Interviewer: Which surface does this minibinder cover, and how are its mutants judged?

The target, a bacterial four helix bundle protein: MKTTTPDTRWKSQDRNTASSPRGGGAAQEERKGPDLSDRLLSFTSNLLGLAGSLPEDRAGGHLAEELLRSGTAAYFRHGEAEGSPSAKEFAEKFRACLTELRVSRRALQLLAKAGLPCDGQAVRTALEEVDILIRIFFSSIRTLENKAAA

The 66-residue starting binder: QFSKKELKEFKKSNKKDFKDMVKIFFKEDGDTPPDTKVSSEKLDEYIDMMLQTVFMFEKLEEKQKK

The predicted pose of the binder on its target:
């Protein structure tokens, strides 16, 4: 009956591999895309540029401040999670990061609708990226929560 | 601290099971449009990020049980 939650027991490979060096010279390094920390950094960097391009009236100043605050906070909370001494703190910081990403998305949505003079393509790009980041954090947090509930 | 080899092996062992689970969560986030299409290549990238997160969490759990 409670089988809607995926099995959260993670397999690990404790295989002893001390036996076989690979022949044939330089090992081919597996190329990976940017990790989550790199992706958050790029997102925050793009938000900084966008905030700096907003008009300095009250509405533009307010949205710029909110984008800066929430975007940097998301990046900082993730860094705190990476340095957490406990699984509980790790999950709490991951959740705090998700909260700030959702604030950033709301601020970007307001910016897109407000008609302020700004780089519309940069706003659309930031909205697409924050949506992906939110999905990644939400899915990760749900996975951690399902594991804890078991 | 964890080893890059352990992480790589953790990813290989768990990627298929995690992929099935992530597809469910990506469709069910109420704050995100449910019809957003994600290419298979991009989905694999996101799964790798999530597997790294789960691996770090598991290592902390092991340490805390001591």
């Amino acid at each position: 009956m409670k089988t809607t939650t995926p099995d959260t027991r993670w397999k690990s490979q404790d295989r002893n591999t001390a036996s076989s060096p690979r022949g044939g010279g330089a090992a081919q390094e597996e190329r990976k895309g940017p990790d989550l920390s790199d992706r958050l950094l790029s997102f925050t960097s793009n938000l900084l540029g966008l905030a700096g391009s907003l008009p300095e009236d009250r509405a533009g100043g307010h949205l710029a401040e909110e984008l800066l605050r929430s975007g940097t906070a998301a990046y900082f909370r993730h860094g705190e999670a990476e340095g957490s001494p406990s699984a509980k703190e790790f999950a709490e910081k991951f959740r705090a990061c998700l909260t700030e990403l959702r604030v950033s998305r709301r601020a970007l949505q307001l910016l897109a609708k407000a008609g302020l003079p700004c780089d519309g393509q940069a706003v659309r790009t930031a909205l697409e990226e924050v949506d992906i980041l939110i999905r990644i954090f939400f899915s990760s947090i749900r996975t951690l929560e399902n594991k804890a509930a078991a | 601290q964890f080893s890059k080899k352990e992480l790589k092996e953790f990813k290989k062992s768990n990627k298929k099971d995690f992929k099935d689970m992530v597809k469910i969560f990506f469709k069910e986030d109420g704050d995100t449009p449910p019809d957003t299409k994600v290419s298979s290549e991009k989905l694999d990238e996101y799964i790798d990020m999530m597997l790294q997160t789960v691996f770090m969490f598991e290592k902390l759990e092991e340490k805390q049980k001591k």

Designer: It covers a mostly helical face, where the target's nonpolar Leu36, Phe90, Ile132, Ile136 and Leu144 lie among charged residues such as Arg39, Arg135 and Lys147. Structures and outcomes alike come from a prediction model, with nothing measured in an assay.

Interviewer: How does F26E+T36Y+Y46V compare with the start?

Designer: It is about level by the score, so the start remains the current lead. In the binder's second helix, Glu26 keeps the backbone hydrogen bond to target Arg135 but loses phenylalanine's packing there. Loop residue Tyr36 gains packing against target Ile132 and Arg135, while Val46, in the third helix, keeps target Ile136 and releases Ile132. Gains and losses may cancel.

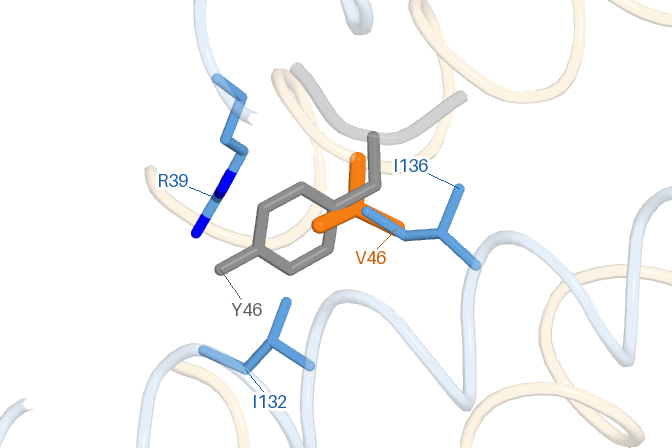
Y46V beside target Arg39, Ile132 and Ile136, with the old side chain gray, the new one orange and target residues blue. In every panel, a dashed line is a polar contact in that particular model; the discussion ignores those that don't recur across predictions.

Interviewer: What about D29E?

Designer: The predicted effect is neutral, and the mutation is not kept. The longer loop side chain preserves the salt bridge to target Arg102 and reaches Ile134 and Phe138. The pose shifts and a backbone hydrogen bond to target Arg135 appears, without net benefit.

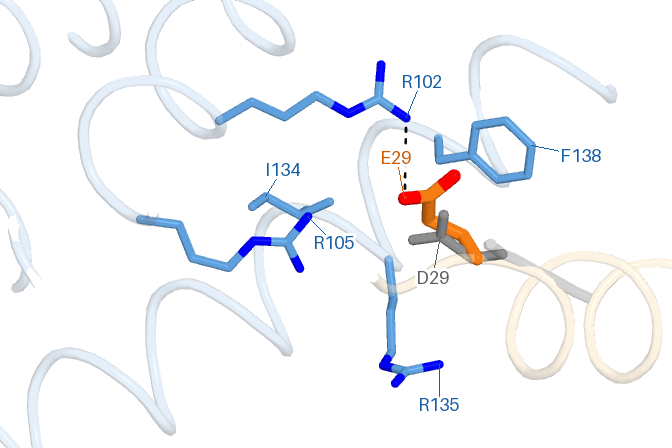
D29E with target Arg102, Ile134, Arg135 and Phe138.

Interviewer: And D29M+D48Q+F57E?

Designer: That mutant is far inferior by the score, and the model cannot place it reliably. In the current lead, binder Asp29 pairs with target Arg102, Asp48 has no stable partner, and Phe57, in the third helix, rests against target Ala87, Phe90 and Leu144. A charge in that nonpolar patch is a plausible cause, though nothing isolates it.

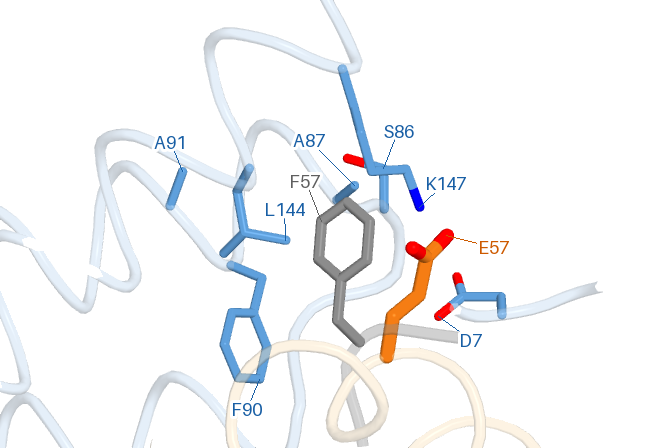
F57E with target Ala87, Phe90 and Leu144.

Interviewer: What happens with D17E+D29I+F57E?

Designer: The predicted effect is strongly negative, again without a trustworthy pose. Binder Asp17 has no consistent target contact to lose. Both triple mutants remove the Asp29 charge and the Phe57 ring, so suspicion falls on those positions without separating them.

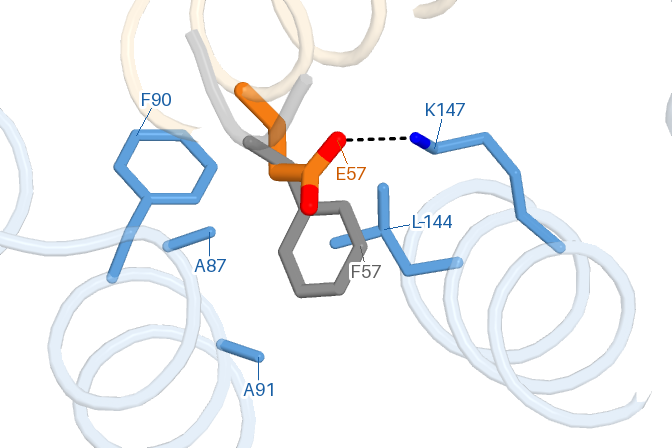
F57E near target Phe90, Ala91, Leu144 and Lys147.

Interviewer: How does F10Q fare?

Designer: It is inferior by the score. Neither residue at this first-helix position steadily touches the target, yet the pose shifts and binder Asp29 loses its salt bridge to target Arg102. Phenylalanine may support the binder's own fold in a way polar glutamine cannot.

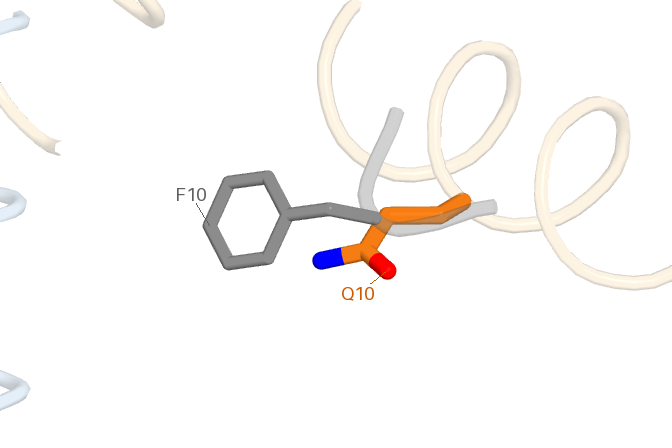
F10Q, with the old binder laid onto the new pose and no target residue close enough to draw.

Interviewer: What does G30A do?

Designer: Its predicted effect is positive, and this mutant becomes the current lead. Neither glycine nor alanine at this loop position holds a target contact, so contacts do not explain the gain. Alanine allows fewer backbone conformations and might steady the loop.

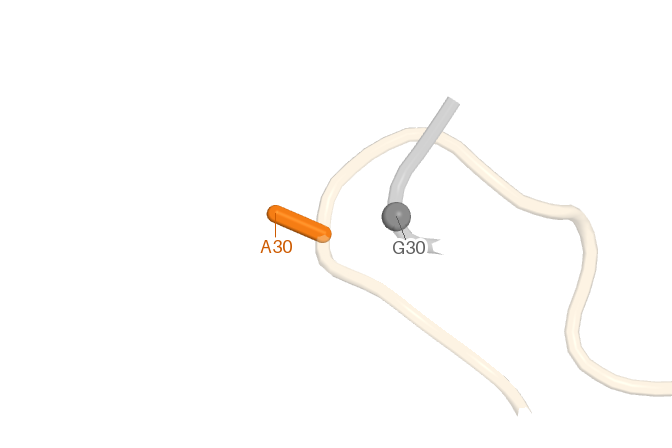
G30A, with the old binder laid onto the new pose and no target residue within drawing range.

Interviewer: On that background, what about E45V?

Designer: The score is essentially unchanged, so Glu45 stays. In the current lead, this third-helix glutamate only grazes target Pro34 and Arg39. Valine settles against Pro34, a reasonable nonpolar pairing that brings no advantage.

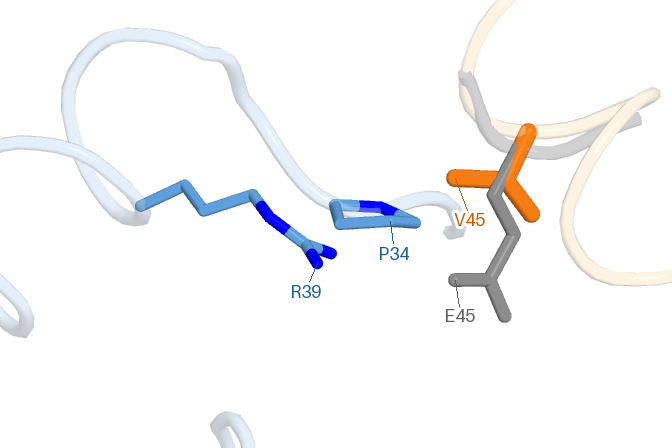
E45V with target Pro34 and Arg39.

Interviewer: And E58Q?

Designer: It roughly ties with the current lead and is set aside. Glutamine, in the third helix, still lies against target Lys147 but cannot form glutamate's salt bridge. That charge pair therefore seems dispensable.

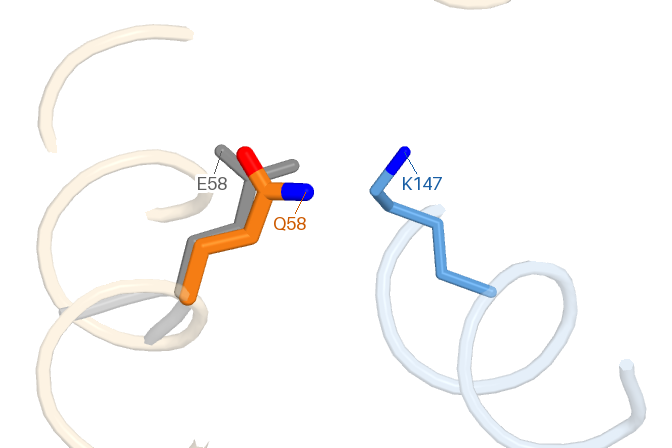
E58Q beside target Lys147.

Interviewer: How does E45L compare?

Designer: By the score it is far inferior. Leucine meets target Pro34, as valine does, but the pose shifts. Binder Asp17 loses a salt bridge to target Lys147, and binder Ile24 leaves target Phe138. Since valine is tolerated, leucine's size or shape is a likelier cause than the missing charge.

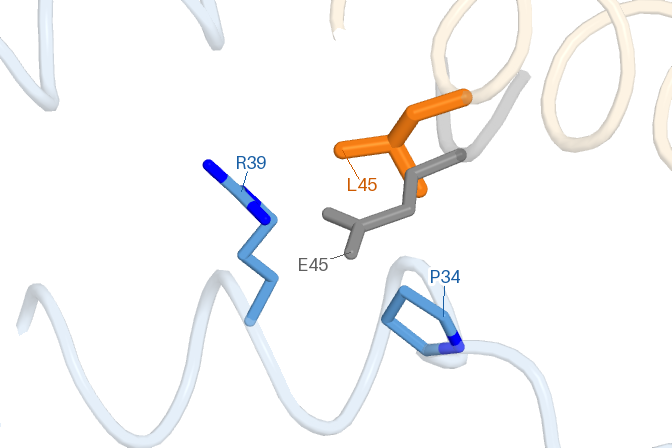
E45L with target Pro34 and Arg39, the old binder laid onto the new pose.

Interviewer: What comes of F25Y?

Designer: A negative predicted effect. In the current lead, second-helix Phe25 lies against target Arg135 and Ile136, with a backbone hydrogen bond to Arg135. Tyrosine instead contacts target Ser139, Arg142 and Thr143 and hydrogen bonds to Asn146. Its hydroxyl may draw the ring toward this more polar site, and the binder's salt bridge from Asp17 is lost too.

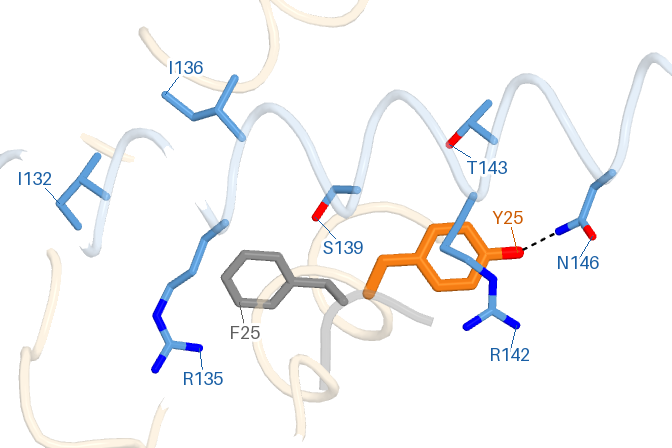
F25Y with target Arg135, Ile136, Ser139, Arg142 and Asn146.

Interviewer: What about Q64K?

Designer: The predicted effect is negligible, and the current lead stands. Near the binder's C-terminus, Gln64 touches target Ser86 and hydrogen bonds to the backbone of Ala87. Lysine holds neither contact, suggesting that they contribute little.

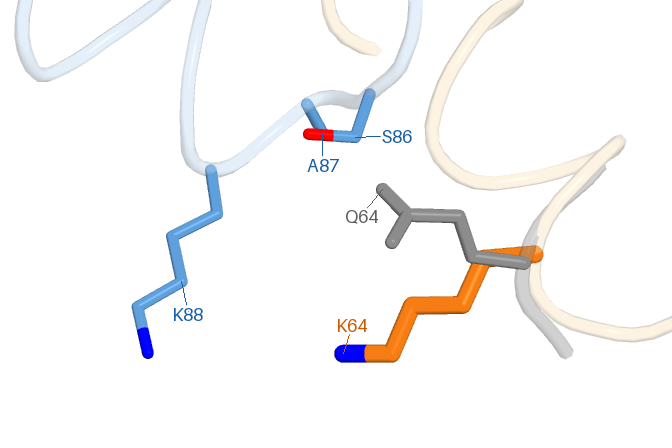
Q64K with target Ser86, Ala87 and Lys88.

Interviewer: And Y46V on its own?

Designer: It is far superior by the score and joins G30A in the current lead. Tyr46 contacts target Arg39, Ile132 and Ile136, hydrogen bonding to Arg39, whereas valine keeps only Ile136. Elsewhere, binder Glu28 gains a salt bridge to target Arg135, and binder Lys27 and Asp31 gain backbone hydrogen bonds to target Arg135 and Arg102, respectively. The smaller side chain may let that loop settle. In the earlier triple mutant, the accompanying mutations or the absence of G30A could mask this benefit.

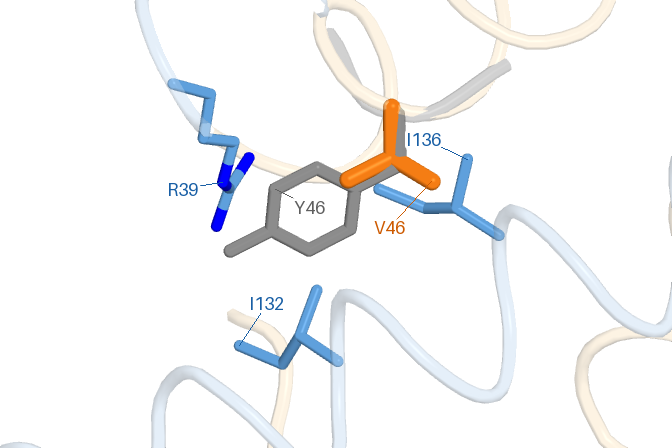
Y46V with target Arg39, Ile132 and Ile136.

Interviewer: How does M50A turn out?

Designer: The predicted effect is large and negative. Third-helix Met50 presses against target Ile136, which alanine scarcely reaches. The pose shifts and binder Glu28 loses its salt bridge to target Arg135. Methionine's nonpolar bulk seems needed to seat the helix.

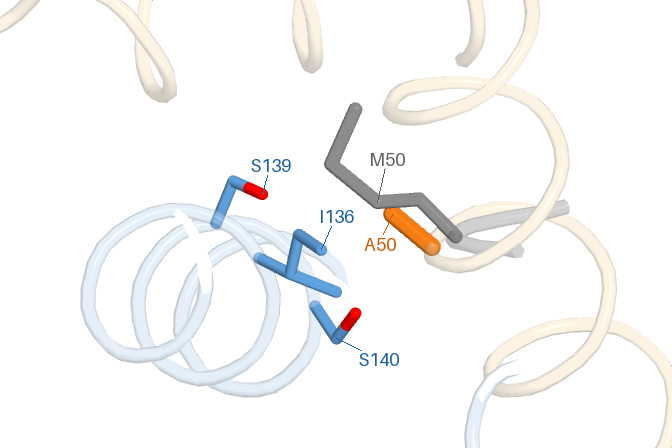
M50A with target Ile136, Ser139 and Ser140.

Interviewer: What is the result for I24N+K42E+M56Q?

Designer: This mutant is superior by the score, and all three mutations carry forward. Second-helix Asn24 keeps target Ser139 but gives up Phe138 and Arg142. In the third helix, Gln56 lies against target Phe90 as methionine does. Glu42 forms a salt bridge to target Arg39, where lysine has no lasting contact, though it also approaches the like-charged target Glu129. The new pair may help, but no mutation can be credited alone.

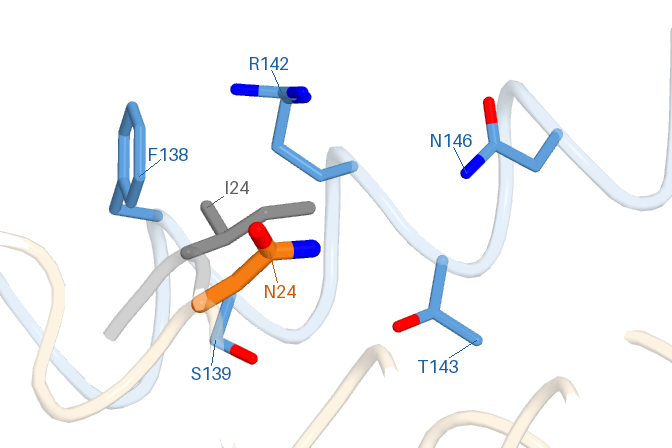
I24N with target Phe138, Ser139 and Arg142.

Interviewer: What does the reversal V46Y do here?

Designer: Its predicted effect is strongly negative, so valine stays. Tyrosine recovers its contacts with target Arg39 and Ile132, but the binder loop loses the links from Glu28 to target Arg135 and from Asp31 to target Arg102. This supports the inference that bulk here costs contacts elsewhere.

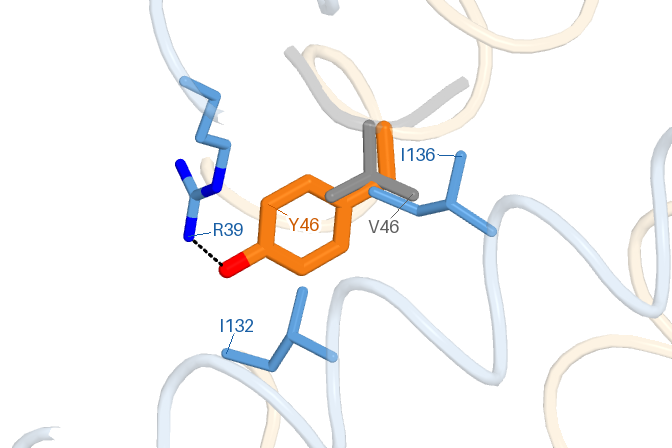
V46Y with target Arg39, Ile132 and Ile136.

Interviewer: And D29E on the current lead?

Designer: Here it is inferior by the score. Asp29 only brushes target Phe138, while glutamate rests on it and forms a salt bridge to target Arg142. However, binder Glu28 and Asp31 lose their links to target Arg135 and Arg102. A mutation that is neutral in the starting binder apparently disturbs this loop arrangement.

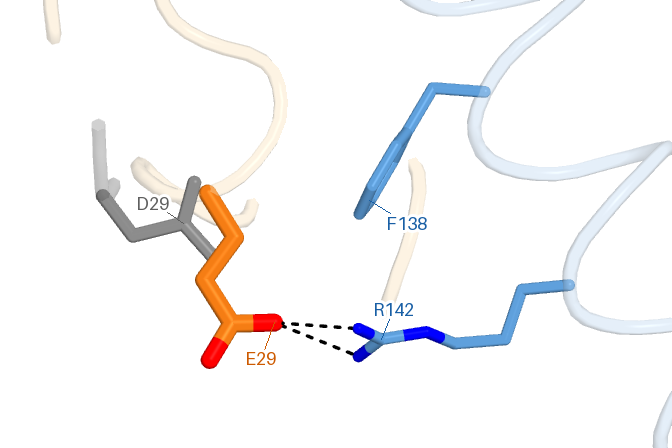
D29E with target Phe138 and Arg142.

Interviewer: How about M21L+P34L+M49L?

Designer: The predicted effect is negative. Second-helix Leu21 adds contact with target Thr143, loop residue Leu34 reaches target Arg135, and third-helix Leu49 trades target Arg39 for target Pro34. The pose shifts, and the same Glu28 and Asp31 links disappear. Losing the binder's proline might loosen the loop, but its share is unresolved.

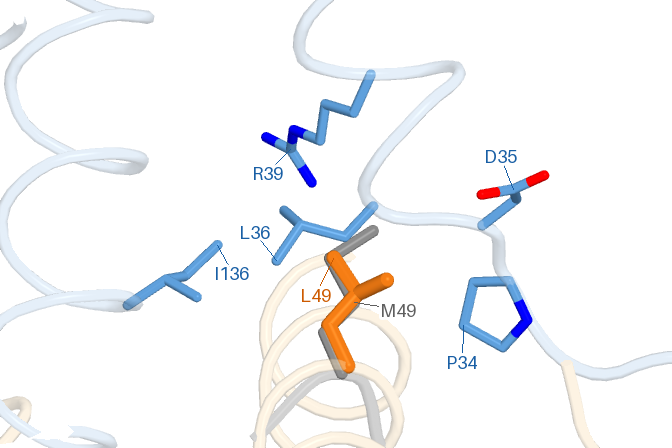
M49L with target Pro34, Asp35, Leu36 and Arg39.

Interviewer: Which design is best overall?

Designer: The one carrying I24N+G30A+K42E+Y46V+M56Q, which is far superior to the start by the score and has a confidently predicted interface.

Its sequence: QFSKKELKEFKKSNKKDFKDMVKNFFKEDADTPPDTKVSSEELDEVIDMMLQTVFQFEKLEEKQKK

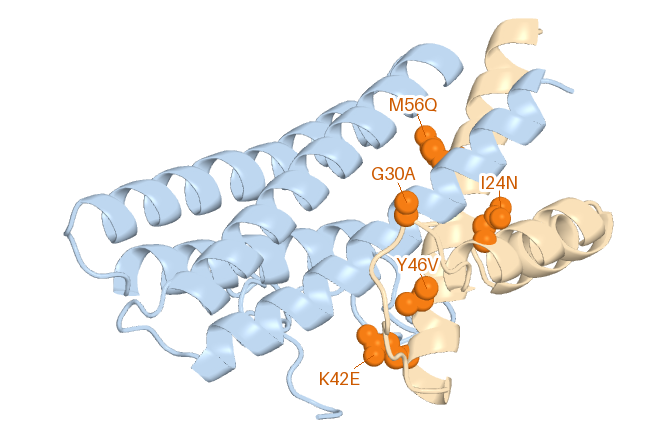
The final complex, with the target pale blue, the binder pale orange and side chains that differ from the start as orange spheres.

Interviewer: What does this target want from a binder?

Designer: The predictions favor nonpolar side chains over two patches. Binder Phe25, a compact Val46 and a long Met50 gather around target Ile136, while binder Phe57 and Leu60 cover target Ala87 and Phe90. They also favor alanine at binder position 30, in a loop that brings acidic Glu28 to target Arg135 and lets Asp31 make a backbone hydrogen bond to target Arg102. An acidic residue at binder position 42 suits target Arg39, though its benefit appears only alongside Asn24 and Gln56.

Binder positions 58 and 64 tolerate the polar replacements tried, and 45 accepts valine. The predictions disfavor tyrosine at 25 or 46, leucine at 45, alanine at 50, glutamine at 10, and glutamate at 57 combined with a nonpolar residue at 29. They also disfavor gaining a local contact at the expense of the loop's hold on the target's Arg102 and Arg135.